# Substitutions in a minibinder against a GNAT family protein

The target is a predicted N-acyltransferase of the GNAT family, from Betaproteobacteria. Its site spans helices, strands and loops, mixing hydrophobic side chains with charged ones and exposed backbone.

Target sequence: MSTTLTVGPWSALGSAASQVRNAVFVQEQGIPAEMEWDVADQDAVHAVVYDAQGAPVATGRLLPQSPGVARIGRMAVLKTLRGSHLGQRVLEALVQAARERGDVEVCLHAQTSAQGFYERLGFTPRGAVYAEVGIPHIQMFLNIG

The starting binder has 64 residues, with two helices joined by a loop: MMTKKEKKALRKRLKKNQKQLLKADEKLKREVAEGEAEEFDGGLNDTAEVIQSAFDKVDRLMKQ

Folding the sequences together gives this model.
Amino acid sequence: MSTTLTVGPWSALGSAASQVRNAVFVQEQGIPAEMEWDVADQDAVHAVVYDAQGAPVATGRLLPQSPGVARIGRMAVLKTLRGSHLGQRVLEALVQAARERGDVEVCLHAQTSAQGFYERLGFTPRGAVYAEVGIPHIQMFLNIG
Amino acid sequence: MMTKKEKKALRKRLKKNQKQLLKADEKLKREVAEGEAEEFDGGLNDTAEVIQSAFDKVDRLMKQ
Repeated sequence: MSTTLTVGPWSALGSAASQVRNAVFVQEQGIPAEMEWDVADQDAVHAVVYDAQGAPVATGRLLPQSPGVARIGRMAVLKTLRGSHLGQRVLEALVQAARERGDVEVCLHAQTSAQGFYERLGFTPRGAVYAEVGIPHIQMFLNIG
Repeated sequence: MMTKKEKKALRKRLKKNQKQLLKADEKLKREVAEGEAEEFDGGLNDTAEVIQSAFDKVDRLMKQ
């Protein structure tokens, strides 16, 4: 599968990121469209993967968490393309963006069902398991500095 | 500007989304344990975070 990945600000990628997030969070998952968007998008670095036809198919965002620390979230991959490593490509691109801007740590909130995936990519769990909307989660981090 | 009735309806929809997410997570865990699916892709869906953010937003609106 031939794909292209682009990293950039909301002003450049917001339409593409919104298309993927709408397809996943709104259409597939049924979340109200007005509740999916938040103002943090404007301060985030985004990654978008496009298919060979130029359609956006995966996305994620990198937010400032604290000085030198960034957090990845809003990860979404179109349902028919899951299992094709697109989530990994998005994650790696956002980690590289954090590294290029001088961050020393990237963190995320992982469902425990995904812990193994992040561990294979070098992330380490931190803190206790906690529930978010009834799903067990753990914070995970990667030192990049 | 949303009415109180509209805010309550949105919260009810979010509760339904939460229940569906719990079922999907249980299904994925079973399929991974049985070798029928790969582990959850980190980009599969950050749905729990989106739902939590949506609840927080509705709660803020209901205080207005």

All structures and binding effects here are inferred by computation, not observed in experiments. Each trial makes one substitution in the best design so far, initially the starting binder.

## Trial 1: F40->M

Can methionine replace the binder's loop residue F40, which grazes the target's F117?

Predicted binding is essentially unchanged, and F40 stays. Methionine makes the same faint contact, so the ring seems to contribute little in this pose.

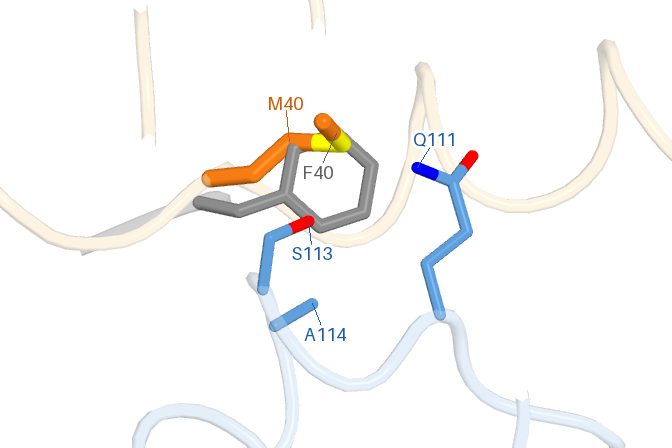
F40->M near the target's Q111, S113 and A114, with the old side chain gray, the new one orange and target residues blue. Dashes in these pictures mark polar contacts in a single prediction; the text follows the consensus of the predictions, so the two can differ.

## Trial 2: E38->L

What does leucine do in place of E38, a binder loop residue with no steady target contact?

The variant scores about level and is set aside. Leucine finds no partner either, which probably leaves its hydrophobic surface unused.

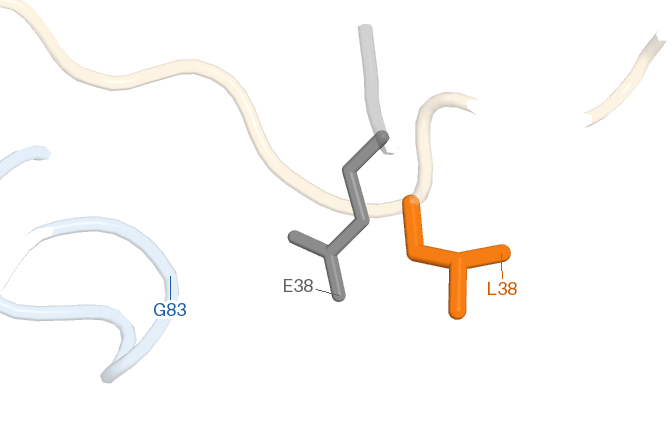
E38->L near the target's G83.

## Trial 3: T47->I

The binder's T47, in the second helix, rests against the target's Q29. How does isoleucine compare?

It makes no appreciable difference in silico and is not kept. Isoleucine also reaches the target's F25, but the binder's N17 loses the target's I31, perhaps offsetting the gain.

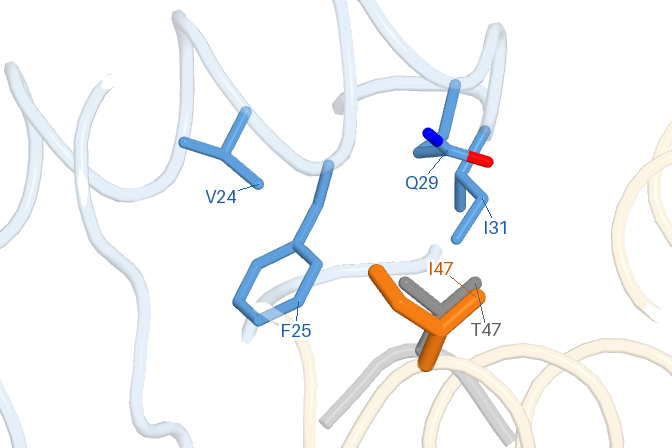
T47->I beside the target's V24, F25, Q29 and I31.

## Trial 4: G42->H

What if histidine replaces the binder's loop residue G42, which just brushes the target's M75?

Predicted binding holds steady, so glycine remains. Histidine lies against the target's G87 and F117 without evident benefit.

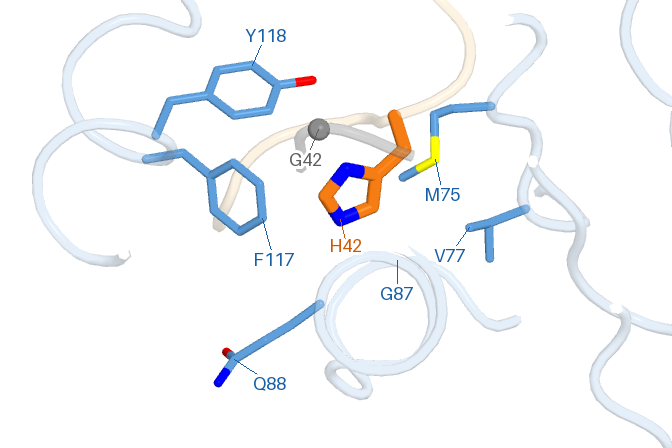
G42->H with the target's M75, V77, G87 and F117.

## Trial 5: Q20->K

In the binder's first helix, Q20 makes slight contact with the target's Q29. What does lysine change?

Predicted binding is improved, and this becomes the best design so far. K20 hydrogen-bonds to the backbone of the target's E28, and its positive charge may suit that acidic neighbor. The binder's loop also gains hydrogen bonds, from the G42 backbone to the target's V77 backbone and from the G43 backbone to the target's Q29.

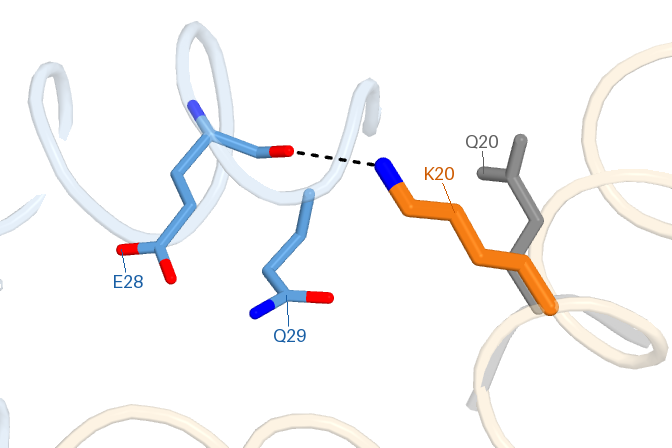
Q20->K beside the target's E28 and Q29.

## Trial 6: A48->G

The binder's A48, in the second helix, lightly touches the target's Q111, E132, V133, I135 and H137. What follows from removing its methyl group?

The variant is predicted to bind worse and is dropped. Glycine loses touch with the target's I135, and the binder's K20 loses its hydrogen bond. Glycine's flexibility may loosen the helix.

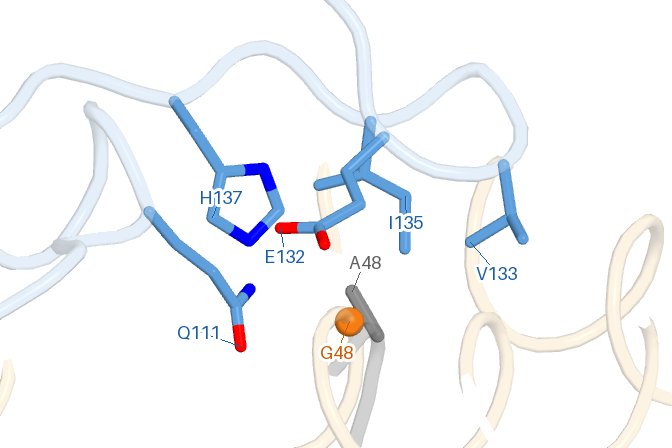
A48->G facing the target's Q111, E132, V133, I135 and H137.

## Trial 7: A48->L

How does leucine fare in the same spot, where the binder's alanine only skims the target?

It underperforms in silico, so alanine stays. Leucine presses against the target's Q111, V133, I135 and H137, but the binder's L21 and D46 lose the target's I135 and G73, respectively. The bulk may displace neighboring contacts.

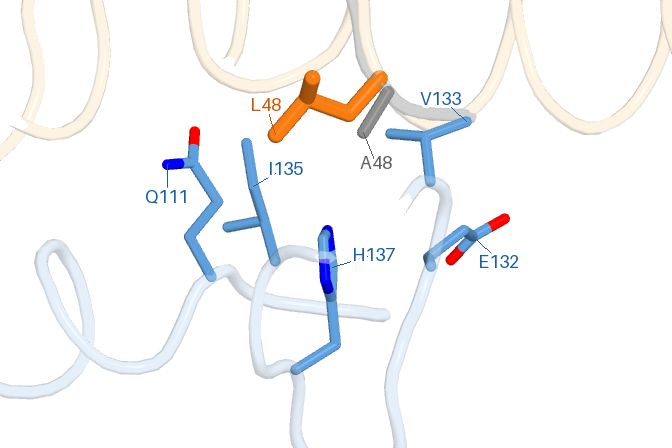
A48->L facing the target's Q111, V133, I135 and H137.

## Trial 8: L21->R

The binder's L21, in the first helix, lies against the target's I135. What happens with arginine?

Predicted binding is weaker, and leucine is retained. Arginine keeps that contact and hydrogen-bonds to the target's Q111, while the binder's D25 loses its bond to Q111. The exchange probably does not repay placing a charge beside a hydrophobic residue.

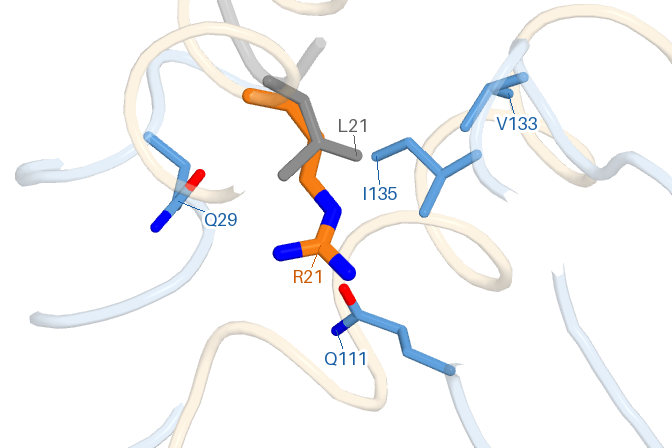
L21->R near the target's Q29, Q111, V133 and I135.

## Trial 9: G42->N

The binder's G42 now shares a backbone hydrogen bond with the target's V77. How does asparagine affect the loop?

Predicted binding is reduced, and the substitution is discarded. Asparagine contacts the target's R82, but the backbone bonds at binder positions 42 and 43 disappear. Histidine was tolerated before these bonds formed, so glycine may matter specifically for this loop shape.

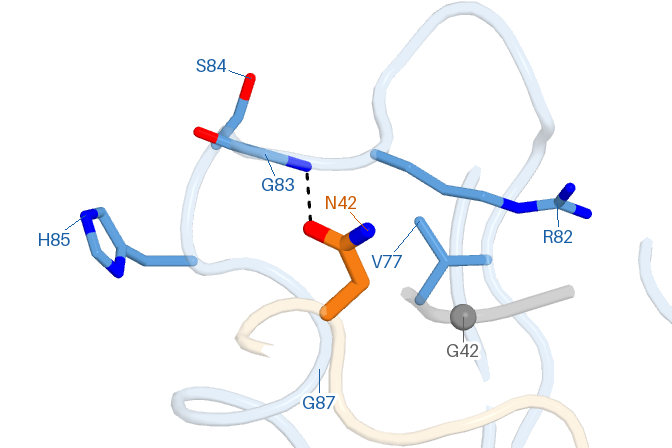
G42->N near the target's V77, R82 and G83, with the old binder laid onto the new pose.

## Trial 10: K29->N

What comes of putting asparagine at the binder's K29, a first-helix residue resting on the target's S113?

The variant scores below the best design so far and is left behind. The shorter side chain hardly reaches S113, and the binder's G42 and G43 lose their hydrogen bonds. Lysine's reach may help hold the arrangement together.

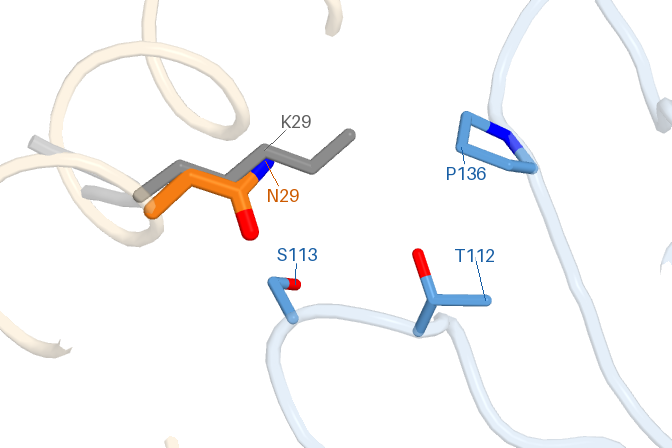
K29->N near the target's T112, S113 and P136.

## Trial 11: R13->G

The binder's R13, in the first helix, leans on the target's P32. How much does its side chain matter?

With glycine, predicted binding is about the same, and R13 stays. Both this position and the binder's L14 lose P32, suggesting that these contacts contribute little.

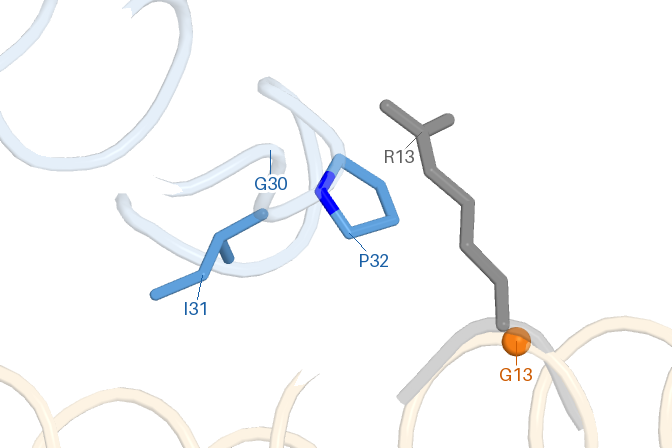
R13->G near the target's G30, I31 and P32.

## Trial 12: V50->Y

The binder's V50, in the second helix, nestles among the target's F25, I31, E36 and R74. Does tyrosine suit this site?

The design is predicted to bind worse, so valine remains. Tyrosine adds contact with the target's M35 and a hydrogen bond to its E36 backbone. However, the binder's V58 loses M35 and G43 loses its hydrogen bond, so the ring may force the binder to sit differently.

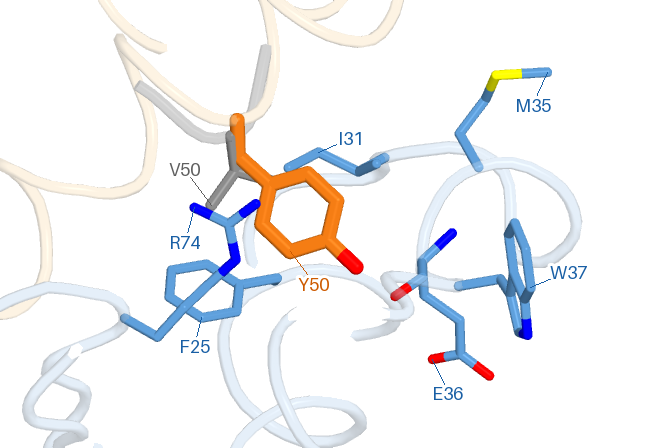
V50->Y among the target's F25, I31, M35, E36 and R74.

## Trial 13: D25->Q

In the binder's first helix, D25 hydrogen-bonds to the target's Q111 and S113 and contacts its I135. What does the longer, neutral glutamine do?

It outperforms aspartate in silico and is carried forward. Q25 lies against the target's V133 and hydrogen-bonds to its backbone, as an amide can and a charged carboxylate cannot with a carbonyl. The pose shifts: the binder's N17 gains the target's P32, E34 and M35, while the binder's L10 and R13 leave P32. The benefit may come from this whole rearrangement.

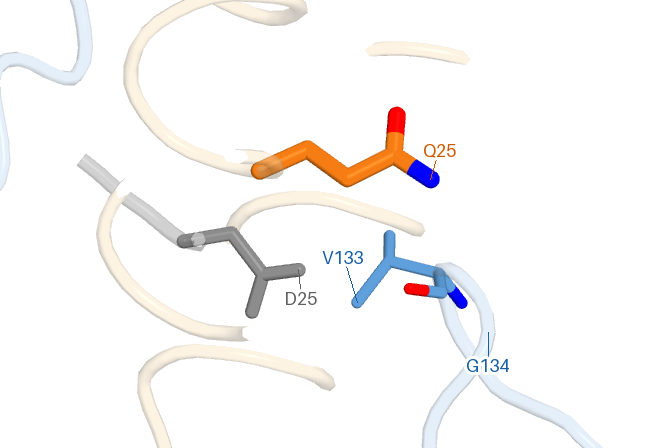
D25->Q beside the target's V133 and G134, with the old binder laid onto the new pose.

## Trial 14: F40->H

The binder's F40 now sits against the target's V77 and R82. Can histidine take its place?

Predicted binding is much weaker, and phenylalanine stays. Histidine only grazes the target's G83 and F117, the pose shifts, and the binder's N17 loses its new contacts. Methionine was tolerated in the earlier pose, so the problem may be histidine's polarity or this pose's greater reliance on F40.

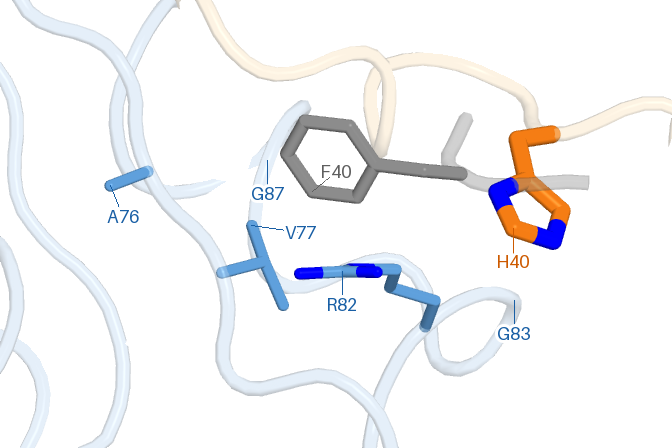
F40->H near the target's V77, R82, G83 and G87.

## Trial 15: E38->G

What is the effect of glycine at the binder's loop residue E38, now just brushing the target's S113?

Predicted binding is stronger, making this the best design so far. Glycine has no steady target contact, and the binder's D41 loses a hydrogen bond to the target's G87 backbone, so contacts do not explain the gain. Since leucine made no difference earlier, backbone freedom is a likelier reason than removal of charge.

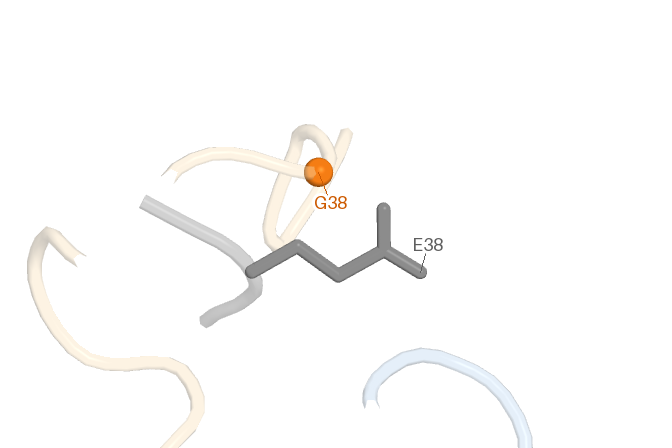
E38->G with the old binder laid onto the new pose and no target residue close enough to be drawn.

## Trial 16: E49->Q

The binder's E49, in the second helix, forms a salt bridge with the target's R71 and contacts its E132. How does uncharged glutamine compare?

The two score about alike, and E49 is kept. Glutamine gives up the bridge and rests on the target's H109 and E132. Relief from repulsion by E132 may balance the loss.

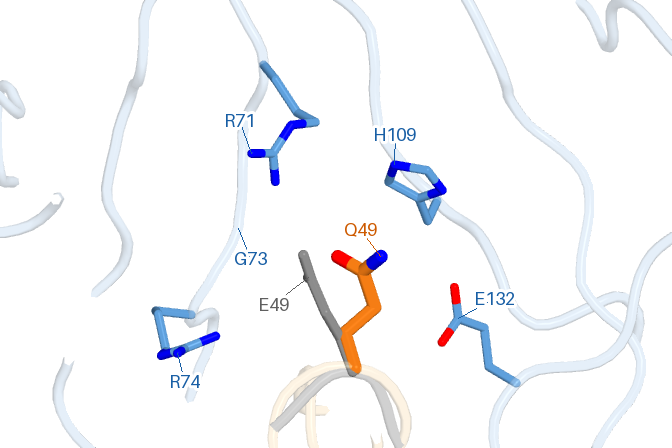
E49->Q near the target's R71, H109 and E132.

## Trial 17: I51->M

In the binder's second helix, I51 lies against the target's I31 and V133. Is methionine equivalent?

It scores far below isoleucine and is rejected. Methionine touches the same residues, yet the binder's R13 and N17 lose their bonds to the target's E34. Isoleucine's stiffer, branched shape may help hold the first helix in position.

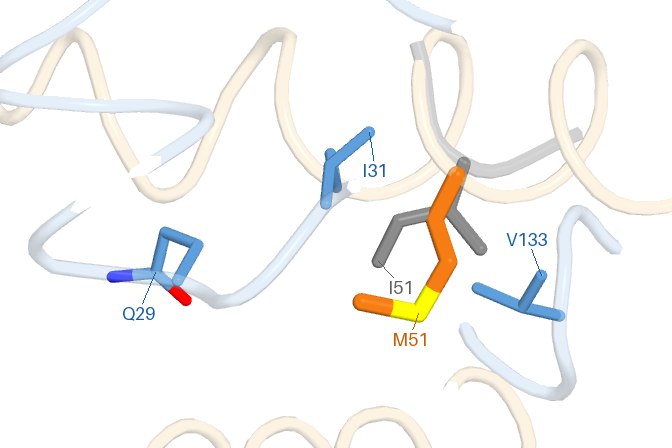
I51->M beside the target's Q29, I31 and V133.

## Trial 18: L44->A

The binder's loop residue L44 contacts the target's M75, G87, F117 and Y118. What does trimming it to alanine do?

Predicted binding is nearly unchanged, and L44 stays. Alanine only skims the target's Q111, A114 and Y118, but the binder's F40 picks up the target's M75, V77 and G87, possibly compensating.

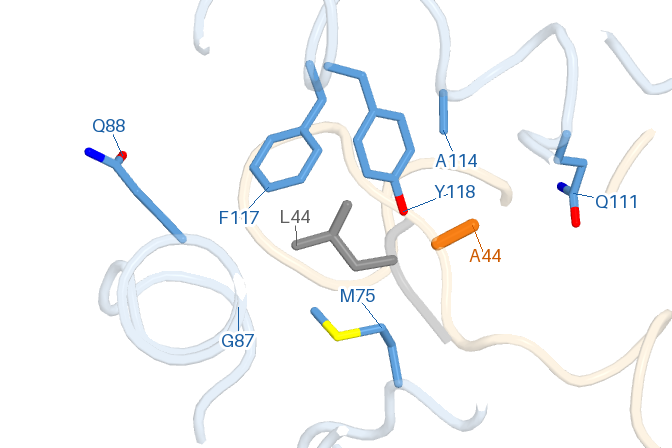
L44->A near the target's M75, G87, F117 and Y118.

## Trial 19: A48->V

The binder's A48 now lightly touches the target's E132, V133 and H137. How does valine fit?

Predicted binding is reduced, so alanine is retained. Valine contacts those residues more fully and adds the target's I135, but the binder's Q25 loses its bond to the V133 backbone. With glycine and leucine also scoring lower, alanine seems to balance helix stability against limited room.

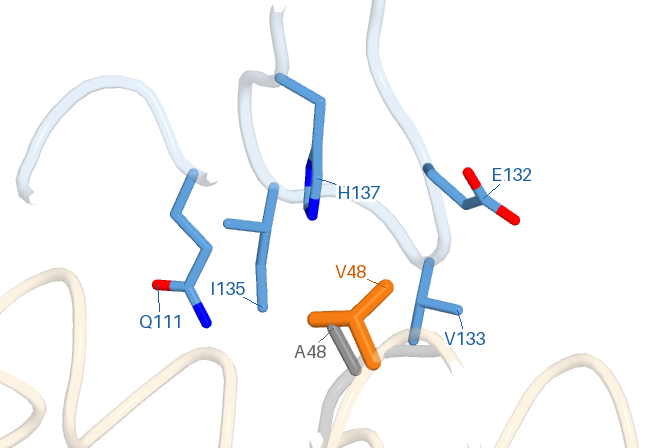
A48->V facing the target's E132, V133, I135 and H137.

## The resulting design

The overall best carries Q20->K, D25->Q and E38->G. It is predicted to bind far better than the start, with a confidently modelled interface.

Final sequence: MMTKKEKKALRKRLKKNQKKLLKAQEKLKREVAEGEAGEFDGGLNDTAEVIQSAFDKVDRLMKQ

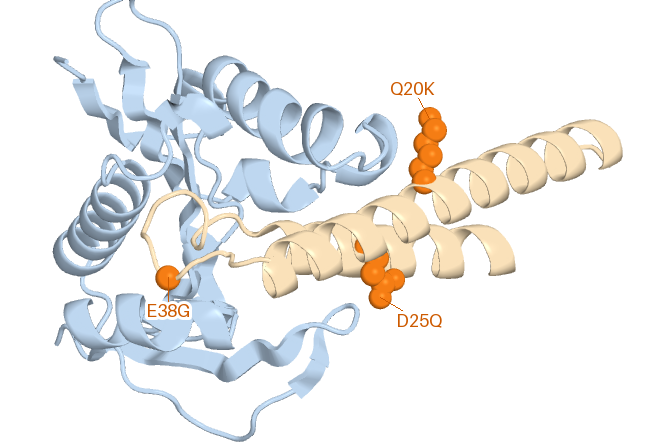
The final complex, with the target pale blue, the binder pale orange and side chains that differ from the start as orange spheres.

## What this target wants from a binder

The predictions favor compact hydrophobic side chains on the binder's second helix: V50 against the target's F25 and I31, I51 across its I31 and V133, and a small A48 beside its E132, V133 and H137. The binder's D46 hydrogen-bonds to the backbone of the target's R74 and M75, though no trial tests its importance.

On the first helix, they favor Q25 bonding to the target's V133 backbone, hydrophobic L21, and lysines at 20 and 29. In the final pose, K20 and L21 rest on the target's P32, K29 reaches its G134 and I135, and the binder's R13 and N17 engage its E34. In the binder's loop, they favor hydrophobic F40 and glycines at 38 and 42.

The computed results argue against glycine or larger side chains at binder position 48, tyrosine at 50, methionine at 51, histidine at 40, arginine at 21 and asparagine at 29 or 42. Extra contacts at one position often come with losses elsewhere, so the predictions favor side chains that let the whole interface fit together.